# An antibody Fv against a restriction endonuclease type IV Mrr domain-containing protein

The target was a restriction endonuclease type IV Mrr domain-containing protein from a marine sediment metagenome.

Target sequence: MNANRDKGHRFELKIINELKEQGFNAVSSRSESKSMDDKGVDIISDYPFFIQCKNTIRLPEPYKIFMKMPPDKPPIIIWTKNYKEDLVILRKEKSP

Starting Fv, numbered sequentially along each chain: VH: EVQLVESGGGLVQPGGSLRLSCAASGFTISYYEIHWVRQAPGKGLEWVGWIIAFVGSTNYADSVKGRFTISADTSKNTAYLQMNSLRAEDTAVYYCARRRNGLLGPGKAERPREYWGQGTLVTVSS VL: DIQMTQSPSSLSASVGDRVTITCRASQDIIYFLAWYQQKPGKAPKLLIYSADTLQSGVPSRFSGSGSGTDFTLTISSLQPEDFATYYCQQRLSTRWTFGQGTKVEIK

Structure prediction before any mutation:
């Protein structure tokens, strides 16, 4: 049994449940869309951002991750590691 | 009390322009999706587009892309729909609607709620 | 875009009747479906989201069901205030689409 994979799945479910509590639709891409999962979108949702969830000791590589994600919505990474609060990584955007 | 009030509708010639306003009170628009939805007389609902002012993101229906622009002025707590190159088929009541912004911003959501304005009528007629 | 088709386009019913409205999506939308009620001259009002979850303040006589492509709104015992037009809406795509509407009229 891979404890790191189980940690990642539990974190993803936590975020899915938080979205549902806020009234958004949310399901795992792993179960519902291989295409979106392959692009790094971990949660299928009507939330206005594409989401990748990371529960890892190492800092995610956001430039690579964001480049893979579809352009229809702005991307975010929700990152945590053991005994730390969740952080959100997103692009800094300017008003047009 | 959360409110949205649309204004700026009226009669305009084909090819003309109008700017609609969606003035918000009881919440800060930067932290919410603001959608524009229209309804032609006697017809159903048609989504026009949305803005997420916090990150400056917009999206549009194909029927209006290139002609309509959604923007926001957060200092006035107001979203705008700039309509250019208007056509007769743009004749409709235009609503703005708010959705929650769950994971970012002050999204304390005891219950999910969606708020709509009363609409403003745009008539495009030669 | 995902097309939403409602049936019937209109119906006539009496107070106390059970009313059923169906909505079909042109592709699998999981459970990402909402139902709205609209009365003449008023903005639409959200009744049900996530296919089956009642919005706060909506009477329990309203219920939703379905997943995938086929969805149903049921009013278990129609009341005078329920005569209105009902719309389904998909929320899987960021480009929202609505059904054409179902008008519920007094018989």
């Amino acid at each position: 049994m891979n404890a790191n994979r189980d940690k990642g799945h539990r974190f993803e479910l936590k975020i899915i449940n938080e979205l549902k509590e806020q009234g958004f639709n949310a399901v795992s891409s792993r179960s519902e869309s291989k295409s979106m999962d392959d692009k790094g979108v971990d949660i299928i949702s009507d939330y206005p951002f594409f989401i990748q969830c990371k529960n890892t000791i190492r800092l995610p590589e956001p430039y690579k991750i964001f480049m893979k994600m579809p352009p229809d919505k702005p991307p975010i990474i929700i990152w945590t590691k053991n005994y730390k609060e969740d952080l959100v990584i997103l692009r800094k955007e300017k008003s047009p | 009390e959360v409110q949205l009030v649309e204004s700026g509708g009226g009669l305009v010639q084909p090819g003309g322009s109008l700017r609609l306003s969606c003035a918000a009170s009881g919440f800060t628009i930067s932290y919410y999706e603001i959608h524009w939805v229209r309804q032609a007389p006697g017809k159903g609902l048609e989504w026009v587009g949305w803005i997420i002012a916090f990150v400056g993101s917009t999206n549009y229906a194909d029927s209006v892309k290139g002609r309509f622009t959604i923007s926001a002025d957060t200092s006035k707590n107001t979203a705008y729909l700039q309509m250019n190159s208007l056509r007769a088929e743009d004749t409709a009541v235009y609503y703005c609607a708010r959705r929650r912004n769950g994971l970012l911003g002050p999204g304390k959501a005891e219950r999910p709620r969606e708020y709509w304005g009363q609409g403003t009528l745009v008539t495009v007629s030669s | 875009d995902i097309q939403m088709t409602q049936s019937p386009s209109s119906l006539s019913a009496s107070v106390g009747d059970r009313v059923t409205i169906t909505c079909r999506a042109s592709q699998d939308i999981i459970y990402f479906l909402a139902w709205y009620q609209q009365k003449p001259g008023k903005a639409p009002k959200l009744l049900i989201y996530s296919a089956d979850t009642l919005q706060s303040g909506v009477p329990s006589r309203f219920s939703g069901s379905g997943s995938g492509t086929d969805f149903t709104l049921t009013i278990s015992s129609l009341q005078p205030e329920d005569f209105a037009t009902y719309y389904c809406q998909q929320r899987l795509s960021t480009r929202w689409t609505f059904g054409q509407g179902t008008k519920v009229e007094i018989k």

All structures and binding effects described here, however plausible, are predictions and were not measured.

## The light chain around target N25

The first variant was light S50I, in CDR-L2, where the serine had donated or accepted a hydrogen bond with target N25. The sequence containing it was predicted to bind far more loosely than the starting Fv, and was dropped. The complex could not be placed reliably, so there were no new contacts to inspect. An isoleucine side chain cannot hydrogen bond, and its branched bulk may also have crowded N25.

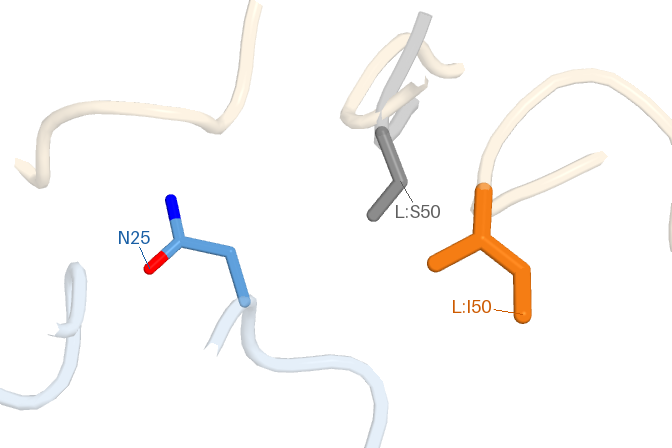
Light S50I beside target N25, with the old side chain in gray, the new one in orange and target residues in blue. Here and below, any dashes link polar atoms that lie close in one sampled model; only those that persist from model to model count as bonds in the text.

Light F32L changed a CDR-L1 ring that lay against target N25, V27, I44 and S45. Once it was made, predicted binding fell steeply, and the variant was discarded. Again no dependable binding geometry emerged. Leucine is hydrophobic too, but probably lacked the broad, flat face needed to span this patch.

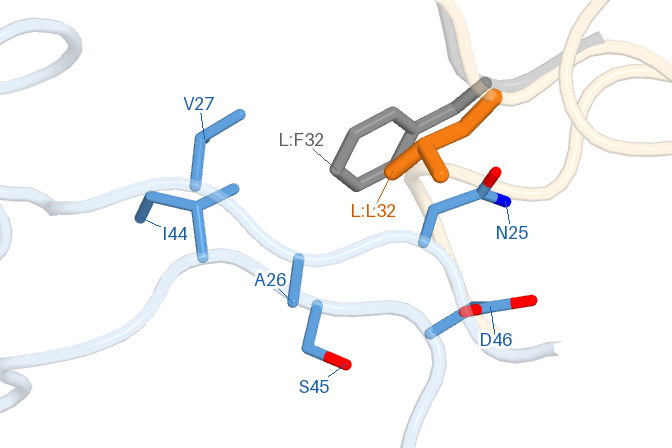
Light F32L, laid onto the earlier design's pose, with target N25, A26, V27, I44, S45 and D46.

Next came heavy G56S + light Y31N + light T94S. Heavy G56 had only grazed target E93, and light T94 rested against target K73. Light Y31 contacted target N25 and V27 and hydrogen bonded to the A26 backbone. With these substitutions, recognition was expected to improve, and this variant became the parent sequence.

Light N31 now hydrogen bonded to target N25 through both backbone and side chain, while light S94 kept the K73 contact and heavy S56 merely brushed target K94. Elsewhere, heavy W50 reached target P48, light F32 reached D46, and light S50 settled against N25. The Fv may have seated more closely, but no single substitution could be credited.

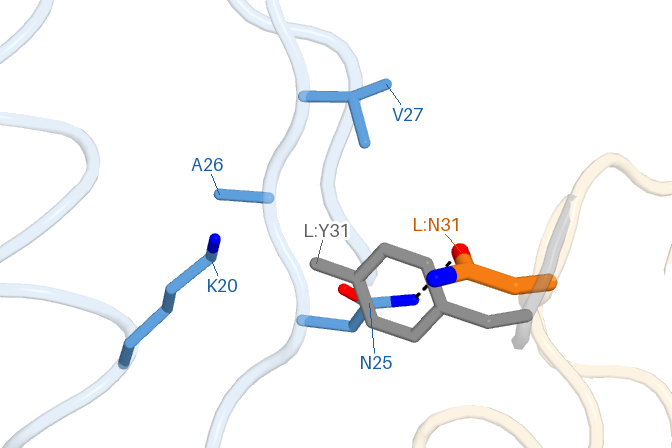
Light Y31N with target K20, N25, A26 and V27.

## The CDR3 loops and their neighbours

Heavy L104G + light S50N + light S94Q involved both chains. Heavy L104, in CDR-H3, had leaned on target F49 and V88, with a backbone hydrogen bond to Y47. Light S50 bonded to target N25, and light S94 touched K73. According to the prediction, the combination was far worse at holding the target, so the parent sequence stayed.

Heavy G104 made no lasting contact, and neighbouring heavy L103 lost target L19, although a few contacts formed elsewhere. Light N50 still touched N25 but without the hydrogen bond, and light Q94 remained on K73. Removing a hydrophobic anchor and losing that bond were both plausible causes.

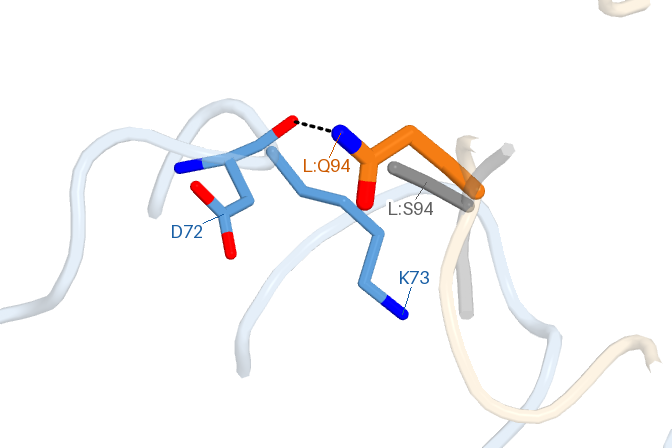
Light S94Q with target D72 and K73.

In heavy T58G + light F32W + light R91K, the threonine had no persistent target contact. Light F32 covered its patch from target N25 to D46, and light R91, in CDR-L3, formed a salt bridge with D46. Our model estimated that the set greatly diminished binding, and it was rejected. The complex was too uncertain to interpret. Tryptophan may have been too large, lysine may have reached D46 less well, or glycine may have loosened CDR-H2.

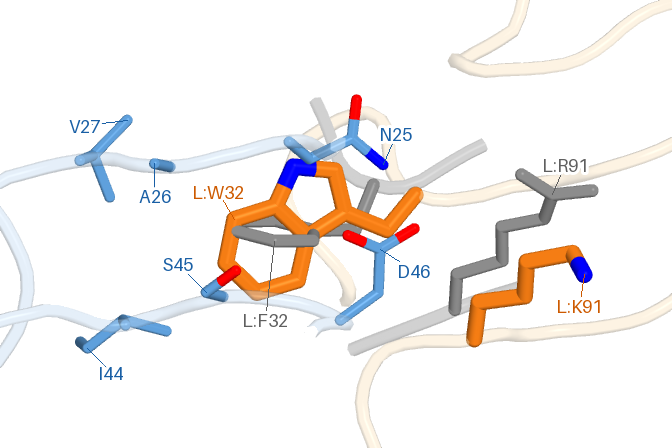
Light F32W and light R91K with target N25, A26, V27, I44, S45 and D46.

## CDR-L1 and the heavy loops

Light I30L altered a residue resting against target E32. Set against the parent sequence, it was computed to be roughly equivalent and was not retained. Leucine made the same contact, suggesting that side-chain branching mattered little here.

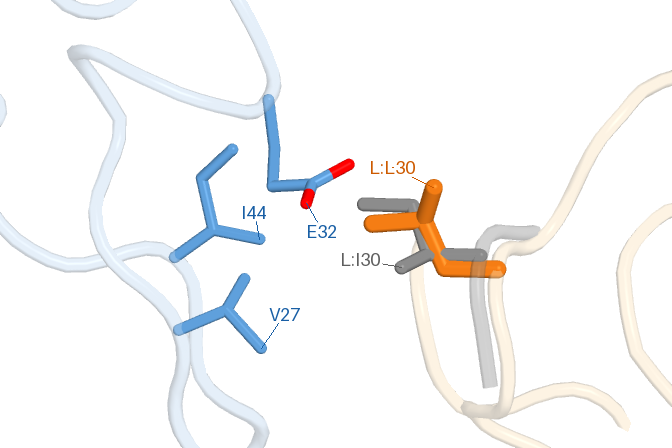
Light I30L with target V27, E32 and I44.

Heavy V55P + heavy R100P + light N31Y followed. Heavy V55 had touched target F49, heavy R100 lay along Q22, and light N31 hydrogen bonded to N25. The sequence containing all three was predicted to bind about as tightly as before, leaving the parent sequence in place.

Both prolines kept the old contacts, with heavy P55 adding target L90 and heavy P100 adding F24. The restored tyrosine returned to V27 and the A26 backbone. Meanwhile, heavy R99 lost its bond to the target D46 backbone, light F32 drew away from D46, and light S50 lay less closely against N25. Gains and losses may have cancelled.

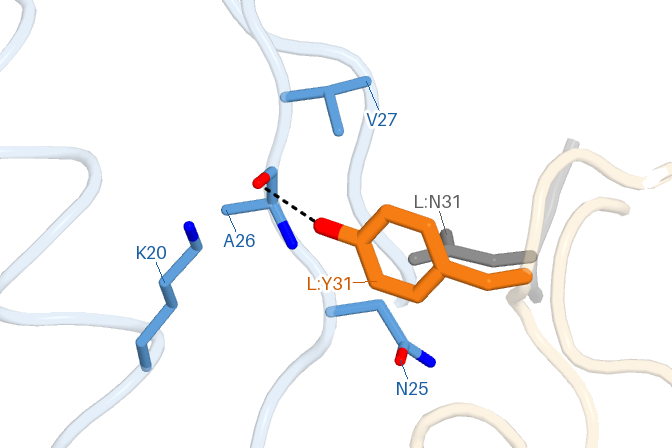
Light N31Y with target K20, N25, A26 and V27.

Light N31H replaced that same N25-bonding asparagine on its own. Once histidine was in place, the modelled Fv bound much as before, and the substitution was not kept. Histidine reproduced the hydrogen bonds to target N25, so the position appeared to accept different polar side chains.

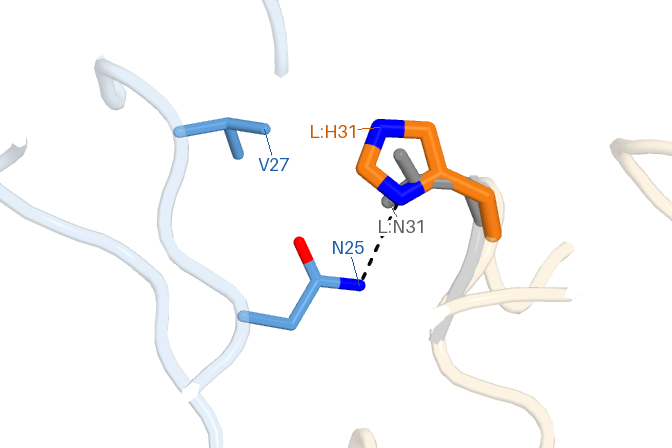
Light N31H with target N25 and V27.

## Around target P48 and F49

Heavy E33D shortened a CDR-H1 side chain that sat against target P48. With this change alone, recognition was predicted to improve, and it entered the parent sequence. Aspartate kept the P48 contact, and heavy V55 gained one with target P74. The shorter acid may have let the heavy chain approach more closely, though the contacts offered only a thin explanation.

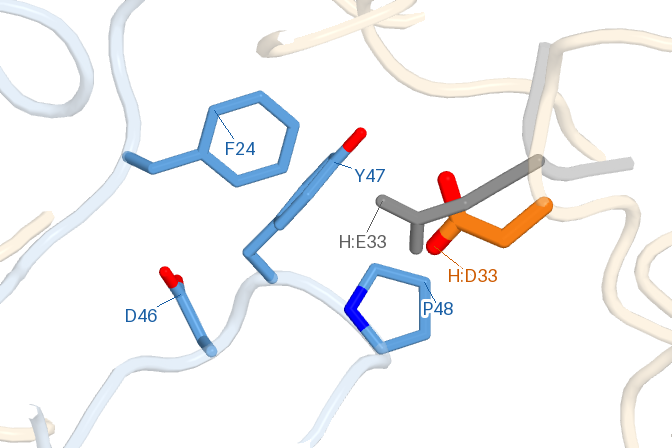
Heavy E33D with target F24, D46, Y47 and P48.

The next variant was heavy N101L + light I30L + light F32L. Heavy N101 had made a backbone hydrogen bond to target Y47, light I30 touched E32, and light F32 spanned N25, V27, I44 and S45. According to the prediction, this Fv held the target far less well, and it was set aside.

Heavy L101 kept its bond and added target P48 and F49, light L30 moved to I44, and light S94 gained a bond to the D72 backbone. Light L32, however, retained only N25 and S45. Given its earlier effect alone, F32L was the likeliest cause, with the lost hydrophobic contacts to V27 and I44 suggesting why.

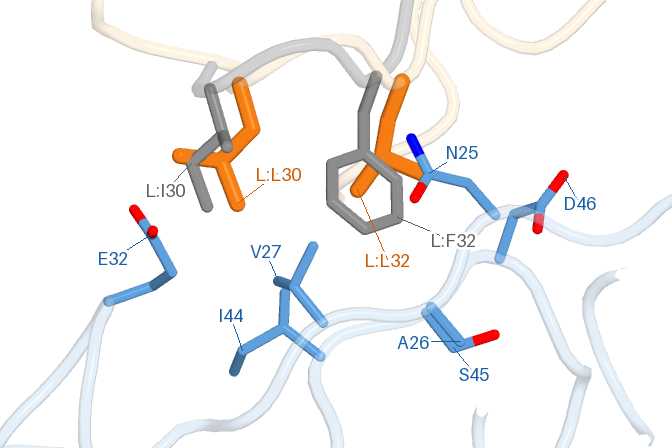
Light F32L and light I30L with target N25, A26, V27, E32, I44, S45 and D46.

## CDR-H2 and its surroundings

In heavy V55F + heavy N59R + light Y49D, the valine had contacted target F49 and P74, and the asparagine had skimmed D72. Light Y49, a framework residue, lay over target G23. Our model estimated that these substitutions diminished binding, and none was carried forward.

Heavy F55 exchanged P74 for target L90, which heavy F54 lost, and heavy R59 hydrogen bonded to the D72 backbone. Light D49 gave up G23 and put a negative charge near target D46. Repulsion there was a reasonable suspect, although the effects could not be separated.

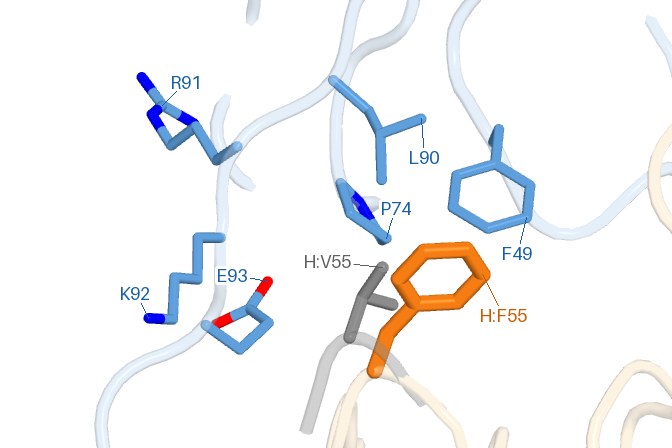
Heavy V55F with target F49, P74, L90, R91, K92 and E93.

Heavy S56R replaced a serine in only glancing contact with target E93 and K94. Compared with the parent sequence, it was computed to be about equal and was not adopted. Arginine formed a salt bridge with E93, bonded to the K94 backbone and touched target P96, while heavy R100 lost a hydrogen bond to Q22. Near the target's C-terminus, exposure to water and the cost of ordering a long side chain may have offset the new contacts.

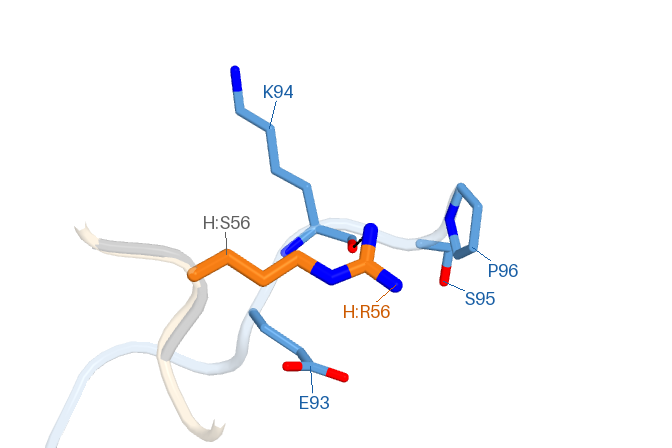
Heavy S56R with target E93, K94, S95 and P96.

## CDR-H3 and the adjoining loops

Heavy I52L + heavy G102I changed an isoleucine touching target P48, F49 and P74, and a glycine that only brushed Q22, F24 and Y47. The sequence containing the pair was predicted to bind more tightly and became the parent sequence.

Heavy L52 kept P48 and F49 but released P74. Heavy I102 settled against Y47, P48 and F49, with a backbone hydrogen bond to Y47. The loop also rearranged: heavy R100 moved from target Q22 to G23, heavy R99 lay closer to D46, and heavy L103 left L19. Covering the hydrophobic patch with isoleucine was an attractive explanation, but neither substitution was tested alone.

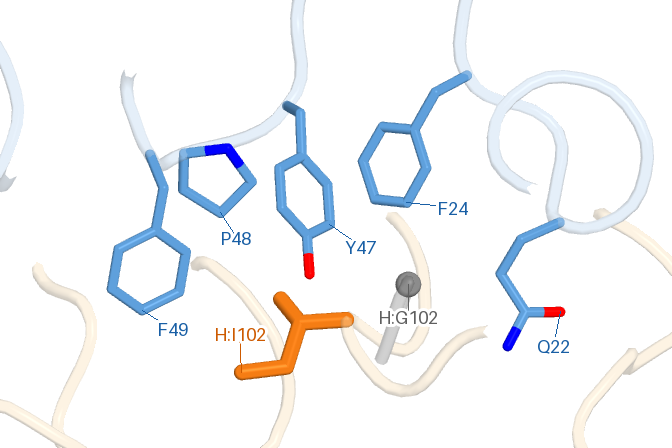
Heavy G102I with target Q22, F24, Y47, P48 and F49.

Heavy F54Y + heavy E110D + light F32R came next. Heavy F54 had marginal contact with target F49, L90 and S95, heavy E110 made a backbone hydrogen bond to Q22, and light F32 occupied its usual patch. Once these were introduced, predicted binding was far weaker, and the variant was dropped. No trustworthy complex was obtained. Placing a charge against target V27 and I44 was probably costly, though the heavy substitutions may have contributed.

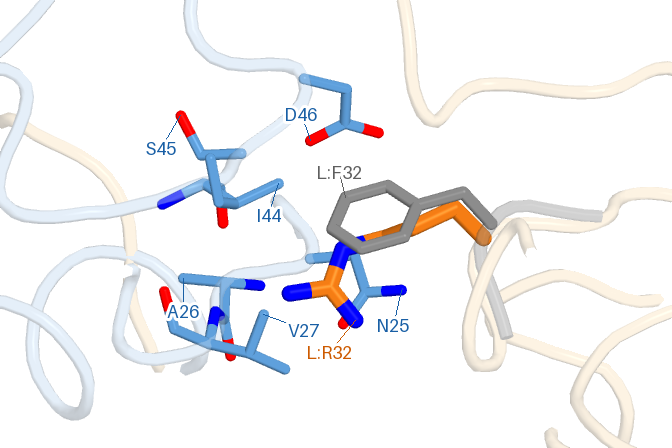
Light F32R, laid onto the earlier design's pose, with target N25, A26, V27, I44, S45 and D46.

Heavy E110S removed the acid from the residue whose backbone bonded to target Q22. With this substitution, recognition was expected to continue essentially unaltered, so the parent sequence stood. Serine only skirted target E21 and Q22, and heavy K108 also lost its backbone bond to Q22. These bonds apparently contributed little.

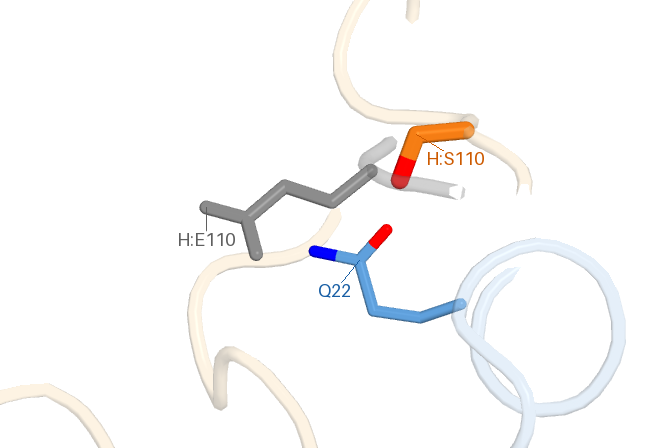
Heavy E110S with target Q22.

## The assembled interface

The best design carried heavy E33D + I52L + G56S + G102I and light Y31N + T94S. It was predicted to bind far better than the starting Fv, with a confidently modelled interface.

Final sequence: VH: EVQLVESGGGLVQPGGSLRLSCAASGFTISYYDIHWVRQAPGKGLEWVGWILAFVSSTNYADSVKGRFTISADTSKNTAYLQMNSLRAEDTAVYYCARRRNILLGPGKAERPREYWGQGTLVTVSS VL: DIQMTQSPSSLSASVGDRVTITCRASQDIINFLAWYQQKPGKAPKLLIYSADTLQSGVPSRFSGSGSGTDFTLTISSLQPEDFATYYCQQRLSSRWTFGQGTKVEIK

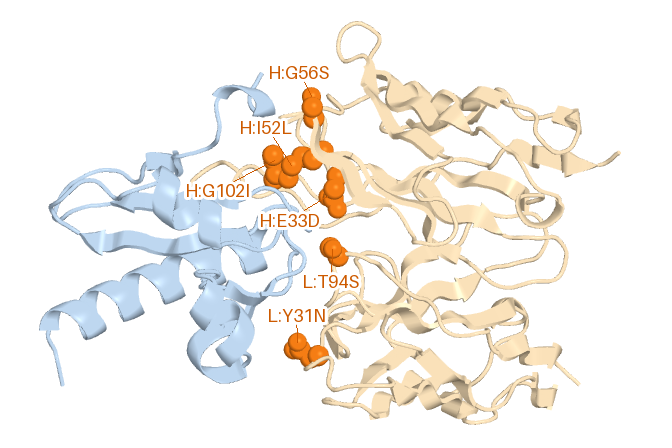
The whole final complex, with the target in pale blue, the binder in pale orange and side chains that differ from the start as orange spheres.

The predictions favored hydrophobic cover for target Y47, P48 and F49, supplied by heavy W50, L52, V55 and I102, with the short acid heavy D33 beside P48. Heavy L104 ended up against target E18, L19, Q22 and Y47, and appeared worth keeping bulky and nonpolar. Target D46 was met by a positive partner, heavy R99.

On the light chain, the predictions favored phenylalanine at 32, across target V27 and I44, and a small serine at 50, beside N25. Light 31 accepted asparagine or histidine, while light 30, heavy 56 and heavy 110 tolerated the single substitutions tried.

The clearest things to avoid were replacing light F32 or enlarging light S50, since every variant that did so was predicted to bind far worse. Glycine at heavy 104 and an acid near target D46 also looked unfavorable, though both were seen only in combinations.